# Side-chain replacements in an antibody Fv against a Microbacterium PRC-barrel protein

The target was a PRC-barrel domain containing protein from Microbacterium, possibly a single domain of it. Its site spanned strands and loops where arginines lay beside aromatic and aliphatic side chains.

Target sequence: MNARTGAATAPSLVALGMDRWRVLDGAGVVIGVVDALLRPEGTCYRARRYRWSSRSFVDVGEFWRRDDAVAVLRRG

Starting Fv: VH: EVQLVQSGAEVKKPGSSVKVSCKASGGTISDHLISWVRQAPGQGLEWMGGIIPVLGIINYAQKFQGRVTITADESTSTAYMELSSLRSEDTAVYYCARESLVTDTAPIWGQGTLVTVSS VL: NFMLTQPHSVSESPGKTVTISCTRSSGSISESHVYWYQQRPGSAPTTVIYRNSKRASGVPDRFSGSIDSSSNSASLTISGLKTEDEADYYCQSHEPSTNVSVFGGGTKLTVL

This is the structural model for those sequences.
């Protein structure tokens, strides 16, 4: 369900510089980080999910488009 | 080897503020949890709060909410803890600790900073 | 929101084994990681066990950490006790939903 609850919409990405972005959910809660990585085949985007219980990152994968990296973190 | 180097001891009057620094010498703080913990004389360890700079997460213990401010400067690999409205019972050794969110390594601790609050 | 309860003190002879308990008052001990710190007199704490059962670099394998969900507790076990193990020991855990940390009250280990 994609519903707003009357609060101002937080941005889904916050630039951190150096090709890094903080990813937020619809409620403005931080859920992970996306980094640009240089690979032999070109630039890809690594998605890392933050796990609150363990206070650690889980590498979710690499994607050719930043939007795809962000989407996978926001879908769960 | 990364070492956490804290600022030197301070003597403060009641009602003033103190700002303690914690530098990750030989390392970074962005992908890390930096925690602040204090220990009053003869007492145990008391968590004050923590910061995860890359995530923008800052948490404070309820007891210190409103008096403590925790910040980080990634460019100098330094975290700060400022405690305001000091009282004599705030006399303690203040420690920082750092744990990686990325690598599977144990938290490391700073050497501690003695803050003495007396009139 | 929860407390971690440790015995105030424990003592044992060199060569023996001690277990220091850390009991969580509410919620499950298993929902987040437990850490164990050693503090010798006049010194900063150092990490001995992190993430329930992992030994920090340089910590002898006679130190071990474990979780017991049935008693809602964590334990630090030190076998082959040496006089150098005499210290205060603290457990720590956190609330996953708020990321707030809680320390146990600490246990003074005396090696007689």
């Amino acid at each position: 369900m994609n519903a707003r609850t009357g609060a101002a919409t937080a941005p889904s990405l916050v630039a951190l510089g150096m090709d890094r972005w903080r990813v937020l959910d619809g409620a403005g809660v931080v859920i992970g980080v996306v980094d640009a990585l240089l690979r032999p085949e070109g630039t890809c985007y690594r998605a890392r999910r933050y796990r609150w219980s363990s206070r650690s990152f889980v590498d979710v994968g690499e994607f050719w488009r930043r939007d795809d990296a962000v989407a996978v973190l926001r879908r769960g | 080897e990364v070492q956490l180097v804290q600022s030197g001891a301070e003597v403060k009057k009641p009602g003033s503020s103190v700002k303690v620094s914690c530098k990750a010498s030989g390392g970074t703080i962005s992908d890390h949890l930096i925690s602040w913990v204090r220990q009053a004389p003869g007492q145990g360890l008391e968590w004050m709060g923590g910061i995860i700079p890359v995530l923008g997460i800052i948490n404070y213990a309820q007891k210190f909410q409103g008096r403590v401010t925790i910040t980080a400067d990634e460019s100098t690999s330094t975290a700060y803890m400022e405690l305001s409205s000091l009282r004599s019972e705030d006399t303690a050794v203040y420690y920082c600790a750092r744990e990686s969110l990325v690598t599977d390594t144990a938290p490391i601790w700073g050497q501690g900073t003695l803050v003495t609050v007396s009139s | 929101n929860f407390m971690l309860t440790q015995p105030h003190s424990v003592s044992e002879s060199p060569g023996k084994t001690v277990t220091i308990s850390c009991t969580r008052s509410s919620g499950s001990i298993s929902e987040s990681h437990v850490y164990w710190y050693q503090q010798r007199p006049g010194s900063a704490p150092t990490t001995v066990i992190y993430r329930n059962s992992k030994r920090a670099s340089g910590v002898p394998d006679r130190f071990s950490g474990s979780i017991d969900s049935s008693s809602n507790s964590a334990s630090l076990t030190i076998s082959g006790l040496k006089t150098e193990d005499e210290a205060d020991y603290y457990c720590q855990s956190h609330e996953p939903s708020t990321n707030v940390s809680v320390f146990g009250g600490g246990t003074k280990l005396t090696v007689l």

All structures were predicted, and every binding outcome was inferred from them rather than measured. HC and LC mark the binder's heavy and light chains, and residues without a chain label belong to the target. Numbering is sequential along each chain.

## 1. HC D31N + HC L101T + LC N99H

In the starting Fv, the first baseline, HC Asp31 formed a salt bridge with Arg48, and LC Asn99 rested on Trp52. HC Leu101, in CDR-H3, lay against Tyr50, Arg55 and Phe57 and shared a backbone hydrogen bond with Phe57.

Predicted affinity decreased sharply, and the Fv could not be placed reliably. Losing both a charge pair and hydrophobic bulk was a plausible cause, although the replacements were not separated.

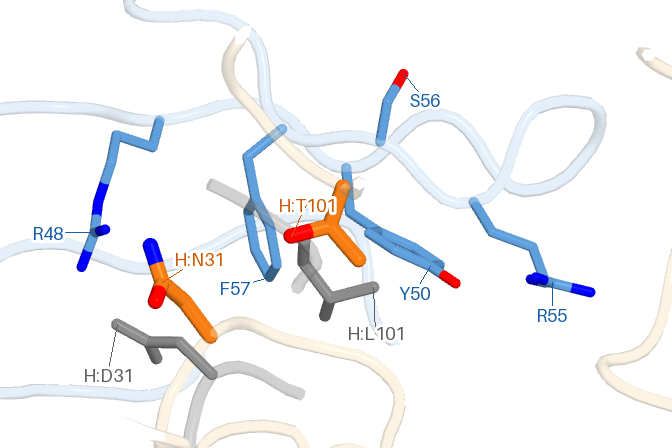
HC L101T + HC D31N near Arg48, Tyr50, Arg55 and Phe57, with old side chains gray, new ones orange and target residues blue. Here and below, any dashes link polar atoms that lie close in one sampled model; some don't hold up in repeat predictions, and the text doesn't count them.

## 2. LC N99R

Arginine replaced the CDR-L3 asparagine that touched Trp52. The design was a poorer predicted binder, with an uncertain binding geometry. A long cationic side chain may have been ill suited to an already arginine-rich surface.

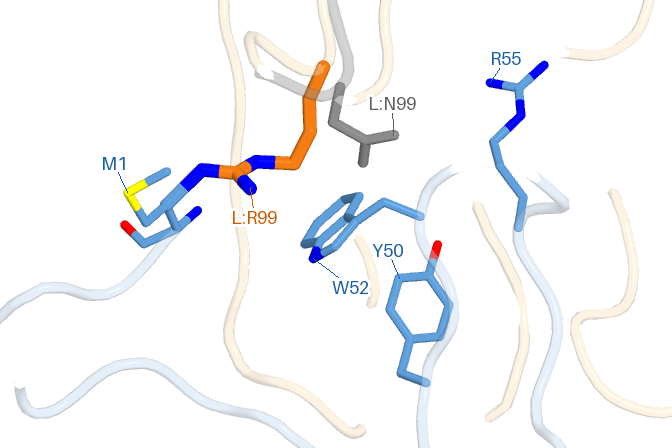
LC N99R with Tyr50, Trp52 and Arg55.

## 3. HC G56R + HC L101Y + LC S101D

HC Gly56, in CDR-H2, grazed Arg22, while HC Leu101 contacted Tyr50, Arg55 and Phe57. LC Ser101, in CDR-L3, hydrogen-bonded to Arg55.

The modelled interface deteriorated severely, leaving no dependable pose. Repulsion near Arg22 or crowding by the tyrosine could have contributed.

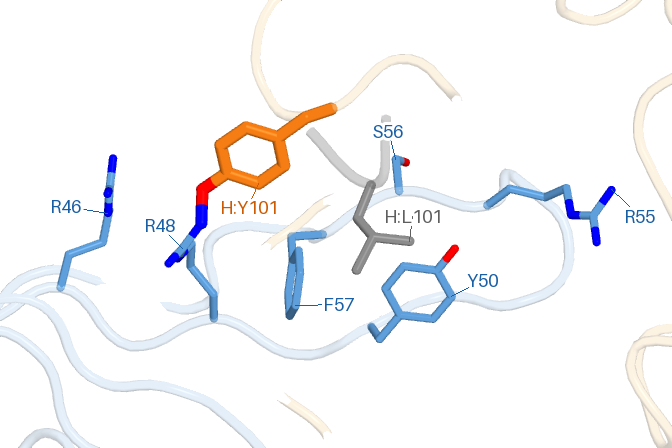
HC L101Y beside Arg48, Tyr50, Arg55 and Phe57.

## 4. HC V54I + HC I57R + LC V100I

In CDR-H2, HC Val54 touched Val33 and Phe57 and hydrogen-bonded to Arg22 through its backbone, while HC Ile57 covered Val30, Tyr50 and Trp52. LC Val100 had no consistent contact.

This design was predicted to bind far more weakly, and its placement was unresolved. Putting a charge against a hydrophobic patch was the likeliest liability, though it was not tested alone.

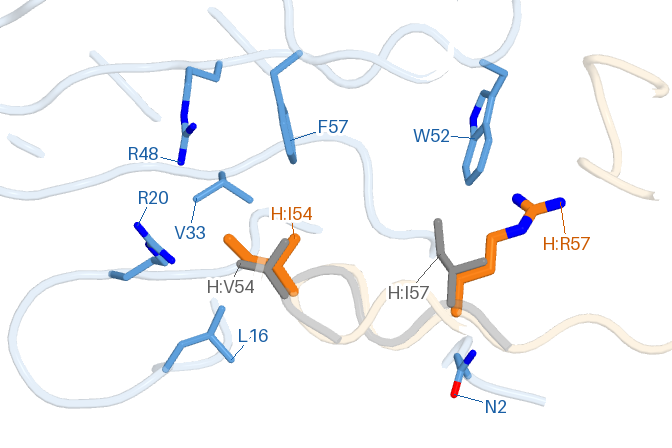
HC V54I + HC I57R with Val33, Trp52 and Phe57.

## 5. HC I52V + HC V54I + HC V102T

HC Ile52, in CDR-H2, leaned on Tyr50, and HC Val54 met Arg22, Val33 and Phe57. HC Val102, in CDR-H3, only brushed Arg48 and Phe57.

The modelled interface improved, and this design became the baseline. HC Val52 lost steady contact, HC Ile54 kept its predecessor's partners, and HC Thr102 settled against Phe57. LC Pro96 gained a backbone hydrogen bond with Ser53, and LC Asn99 exchanged Trp52 packing for a hydrogen bond to Tyr50. A better fit around Phe57 may have helped, but no single replacement could be credited.

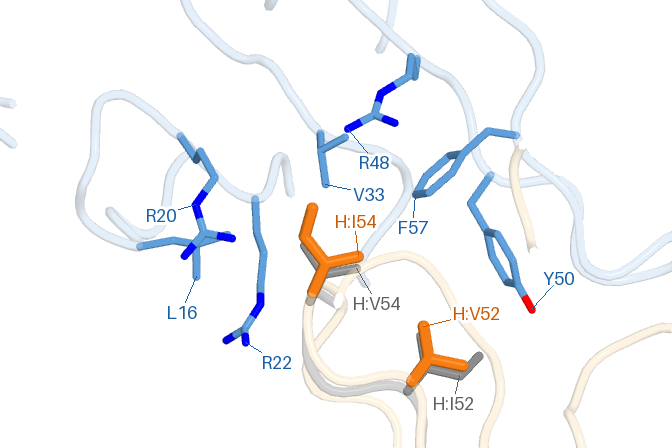
HC V54I + HC I52V among Arg22, Val33, Tyr50 and Phe57.

## 6. HC D31N + LC Y35W + LC R51N

HC Asp31 paired with Arg48, and LC Tyr35 lightly touched Arg55. LC Arg51, in CDR-L2, hydrogen-bonded to the backbone of Ser54 and Arg55.

The modelled interaction became much weaker, and no trustworthy complex emerged. Loss of either polar anchor, or the bulk of tryptophan, might have been responsible.

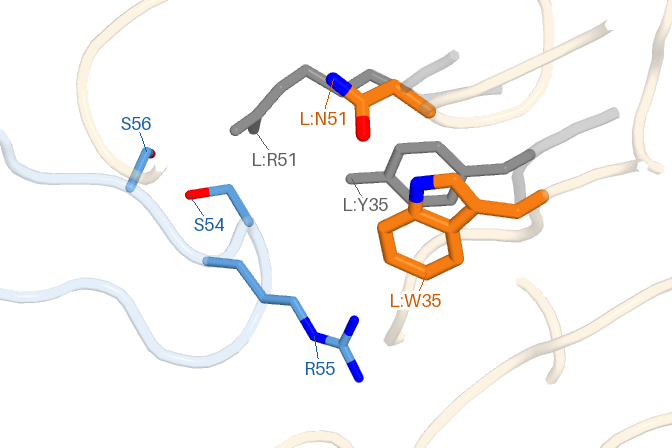
LC R51N + LC Y35W next to Ser54, Arg55 and Ser56.

## 7. HC I57L

Leucine replaced the isoleucine lying across Val30, Tyr50 and Trp52. Predicted affinity was essentially unchanged, and the baseline was retained.

HC Leu57 kept both aromatic contacts but not Val30, and LC Arg51 lost its bond to Ser54. The position apparently tolerated another aliphatic side chain of the same size.

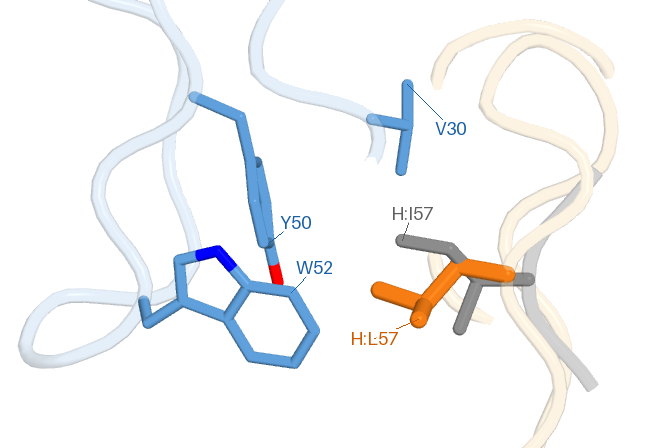
HC I57L with Val30, Tyr50 and Trp52.

## 8. HC L55W

HC Leu55, in CDR-H2, nestled against Val30, Tyr50 and Phe57, with its backbone hydrogen-bonded to Arg22. With tryptophan there, predicted affinity decreased.

HC Trp55 kept those interactions and also reached Ile31, Gly32, Val33 and Arg49. Further contacts appeared elsewhere, but HC Ile57 came away from Val30, Tyr50 and Trp52. The large ring probably displaced this neighbour, at a cost that the added contacts did not repay.

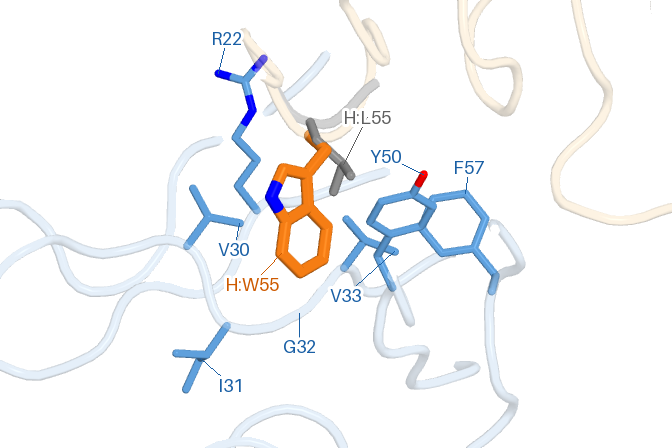
HC L55W amid Arg22, Val30, Val33, Tyr50 and Phe57.

## 9. HC T102S

This replacement removed a methyl group from the threonine resting on Phe57. The design was predicted to bind more tightly and became the baseline.

HC Ser102 hydrogen-bonded to Arg48 instead of touching Phe57. The smaller side chain may have been freer to turn its hydroxyl toward the arginine.

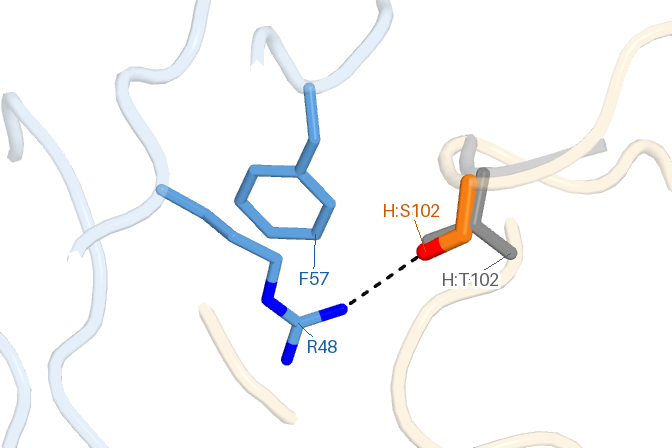
HC T102S near Arg48 and Phe57.

## 10. HC D31Q + HC G56Q + LC R51T

HC Asp31 supplied the salt bridge to Arg48, HC Gly56 skimmed Arg22, and LC Arg51 held the backbone of Ser54 and Arg55.

The result was a far poorer predicted binder without a well-defined pose. As in design 6, both polar anchors had been replaced, suggesting that at least one mattered.

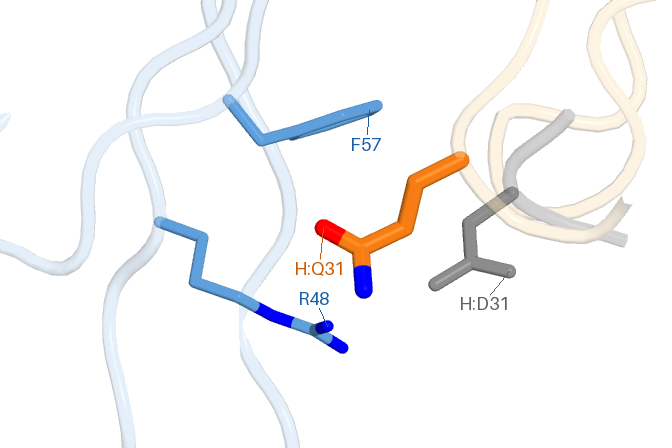
HC D31Q with Arg48 and Phe57.

## 11. HC L101K + LC R51T + LC H94G

In this baseline, HC Leu101 contacted Tyr50 and Phe57, LC Arg51 bonded to Ser54 and Arg55, and LC His94, in CDR-L3, lay against Arg55. The modelled interaction got weaker.

HC Lys101 preserved the backbone bond with Phe57 but lost the packing and brought positive charge close to Arg48. Neither new LC residue held a steady contact. HC Leu33 and HC Val52 gained aromatic partners, whereas HC Ile57 lost its own and HC Ser30 released Arg20. Repulsion and lost light-chain contacts probably both contributed.

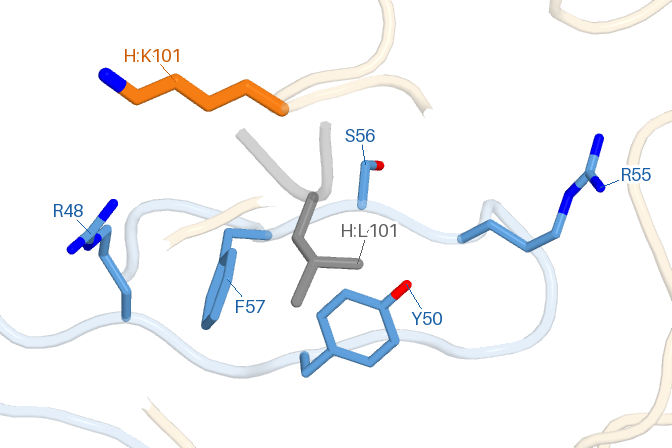
HC L101K beside Arg48, Tyr50, Arg55 and Phe57.

## 12. HC T28S + HC S102V + LC N52D

HC Ser102 hydrogen-bonded to Arg48, while HC Thr28 (CDR-H1) and LC Asn52 (CDR-L2) had no lasting target contact. Predicted affinity decreased.

HC Val102 scarcely reached Arg48 and Phe57, and the other new residues stayed unengaged, although HC Ile54 gained contact with Arg20. Loss of the hydroxyl was the simplest explanation, consistent with design 9 but not isolated here.

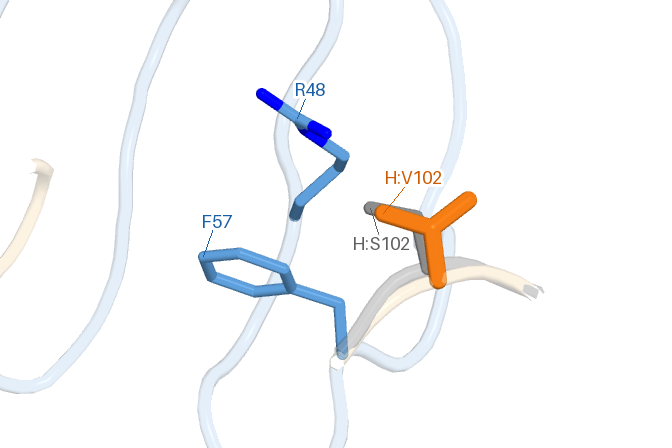
HC S102V near Arg48 and Phe57.

## 13. HC E99L

Leucine replaced the CDR-H3 glutamate that formed a salt bridge with Arg55. The modelled interface deteriorated greatly, and no reliable arrangement remained. Because this replacement stood alone, it suggested that the acidic partner for Arg55 was a major anchor.

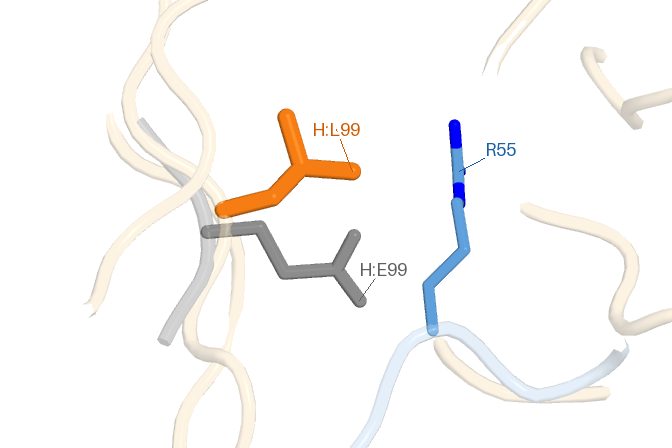
HC E99L with Arg55.

## 14. LC Y35A + LC R51S + LC S97A

LC Tyr35 and LC Ser97 made glancing contact with Arg55 and Trp52, respectively, and LC Arg51 bonded to the backbone of Ser54 and Arg55.

The design was predicted to bind much more weakly and could not be positioned with confidence. Shortening these side chains may have removed support for the target segment from Trp52 to Arg55.

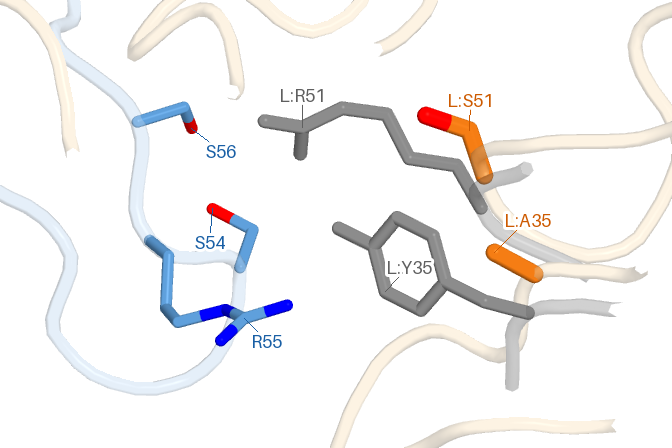
LC R51S + LC Y35A alongside Ser54, Arg55 and Ser56.

## 15. HC D104T

HC Asp104, in CDR-H3, had no steady contact with the target. With threonine there, predicted affinity increased, and the replacement was kept.

HC Thr104 was likewise unengaged. Elsewhere, LC Tyr35 gained a hydrogen bond to Arg55, HC Ile54 reached Arg20, HC Leu101 traded Tyr50 for Arg55, and LC Pro96 let go of Ser53. An indirect effect on loop shape was possible, but the contacts did not clearly explain the gain.

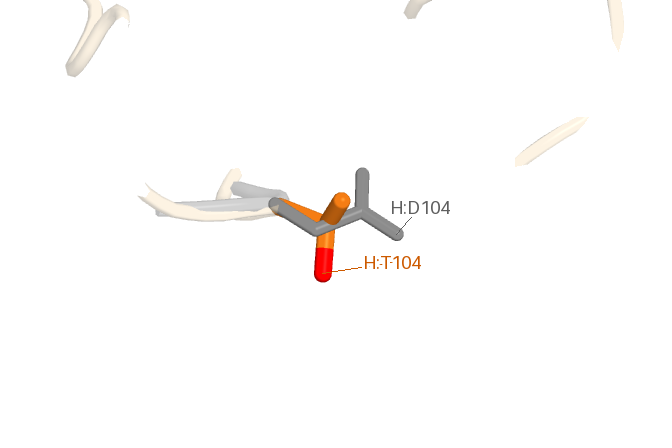
HC D104T, with no target residue close enough to be drawn.

## Final design and target preferences

Design 15 was the best overall and a far better predicted binder than the starting Fv. It carried HC I52V + HC V54I + HC V102S + HC D104T, and its interface was modelled with confidence.

Final Fv: VH: EVQLVQSGAEVKKPGSSVKVSCKASGGTISDHLISWVRQAPGQGLEWMGGIVPILGIINYAQKFQGRVTITADESTSTAYMELSSLRSEDTAVYYCARESLSTTTAPIWGQGTLVTVSS VL: NFMLTQPHSVSESPGKTVTISCTRSSGSISESHVYWYQQRPGSAPTTVIYRNSKRASGVPDRFSGSIDSSSNSASLTISGLKTEDEADYYCQSHEPSTNVSVFGGGTKLTVL

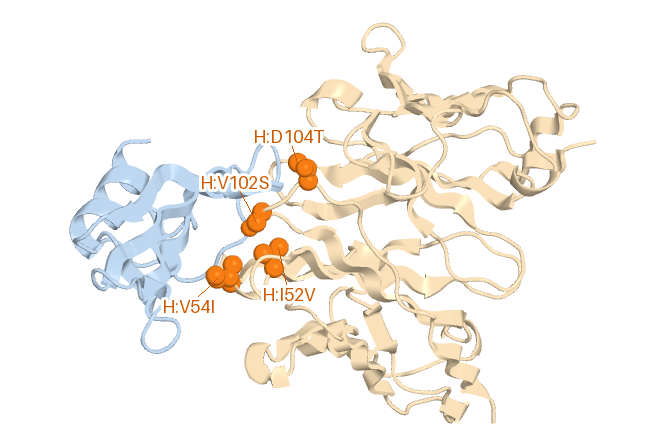
The final complex, with the target pale blue, the binder pale orange and side chains that differ from the start as orange spheres.

The predictions favored acidic and hydrogen-bonding partners for the target's arginines. HC Glu99 and LC Tyr35 engaged Arg55, HC Asp31 and the small hydroxyl side chain of HC Ser102 engaged Arg48, and HC Glu74 and HC Ser30, neither of them varied, engaged Arg20. The CDR-H2 backbone held Arg22, while LC Arg51 bonded to the target's backbone. Among these side chains, single replacements directly supported only HC Glu99 and HC Ser102.

Over Val30, Val33, Tyr50, Trp52 and Phe57, the models favored medium-sized aliphatic residues at HC 54, 55, 57 and 101. Away from the contact surface, they preferred threonine to aspartate at HC 104. They disfavored tryptophan at HC 55, arginine at LC 99 and leucine in place of the acid at HC 99. Less certainly, since these changes came only in combinations, they argued against positive charge at HC 56, 57 or 101 and against giving up HC Asp31 or LC Arg51.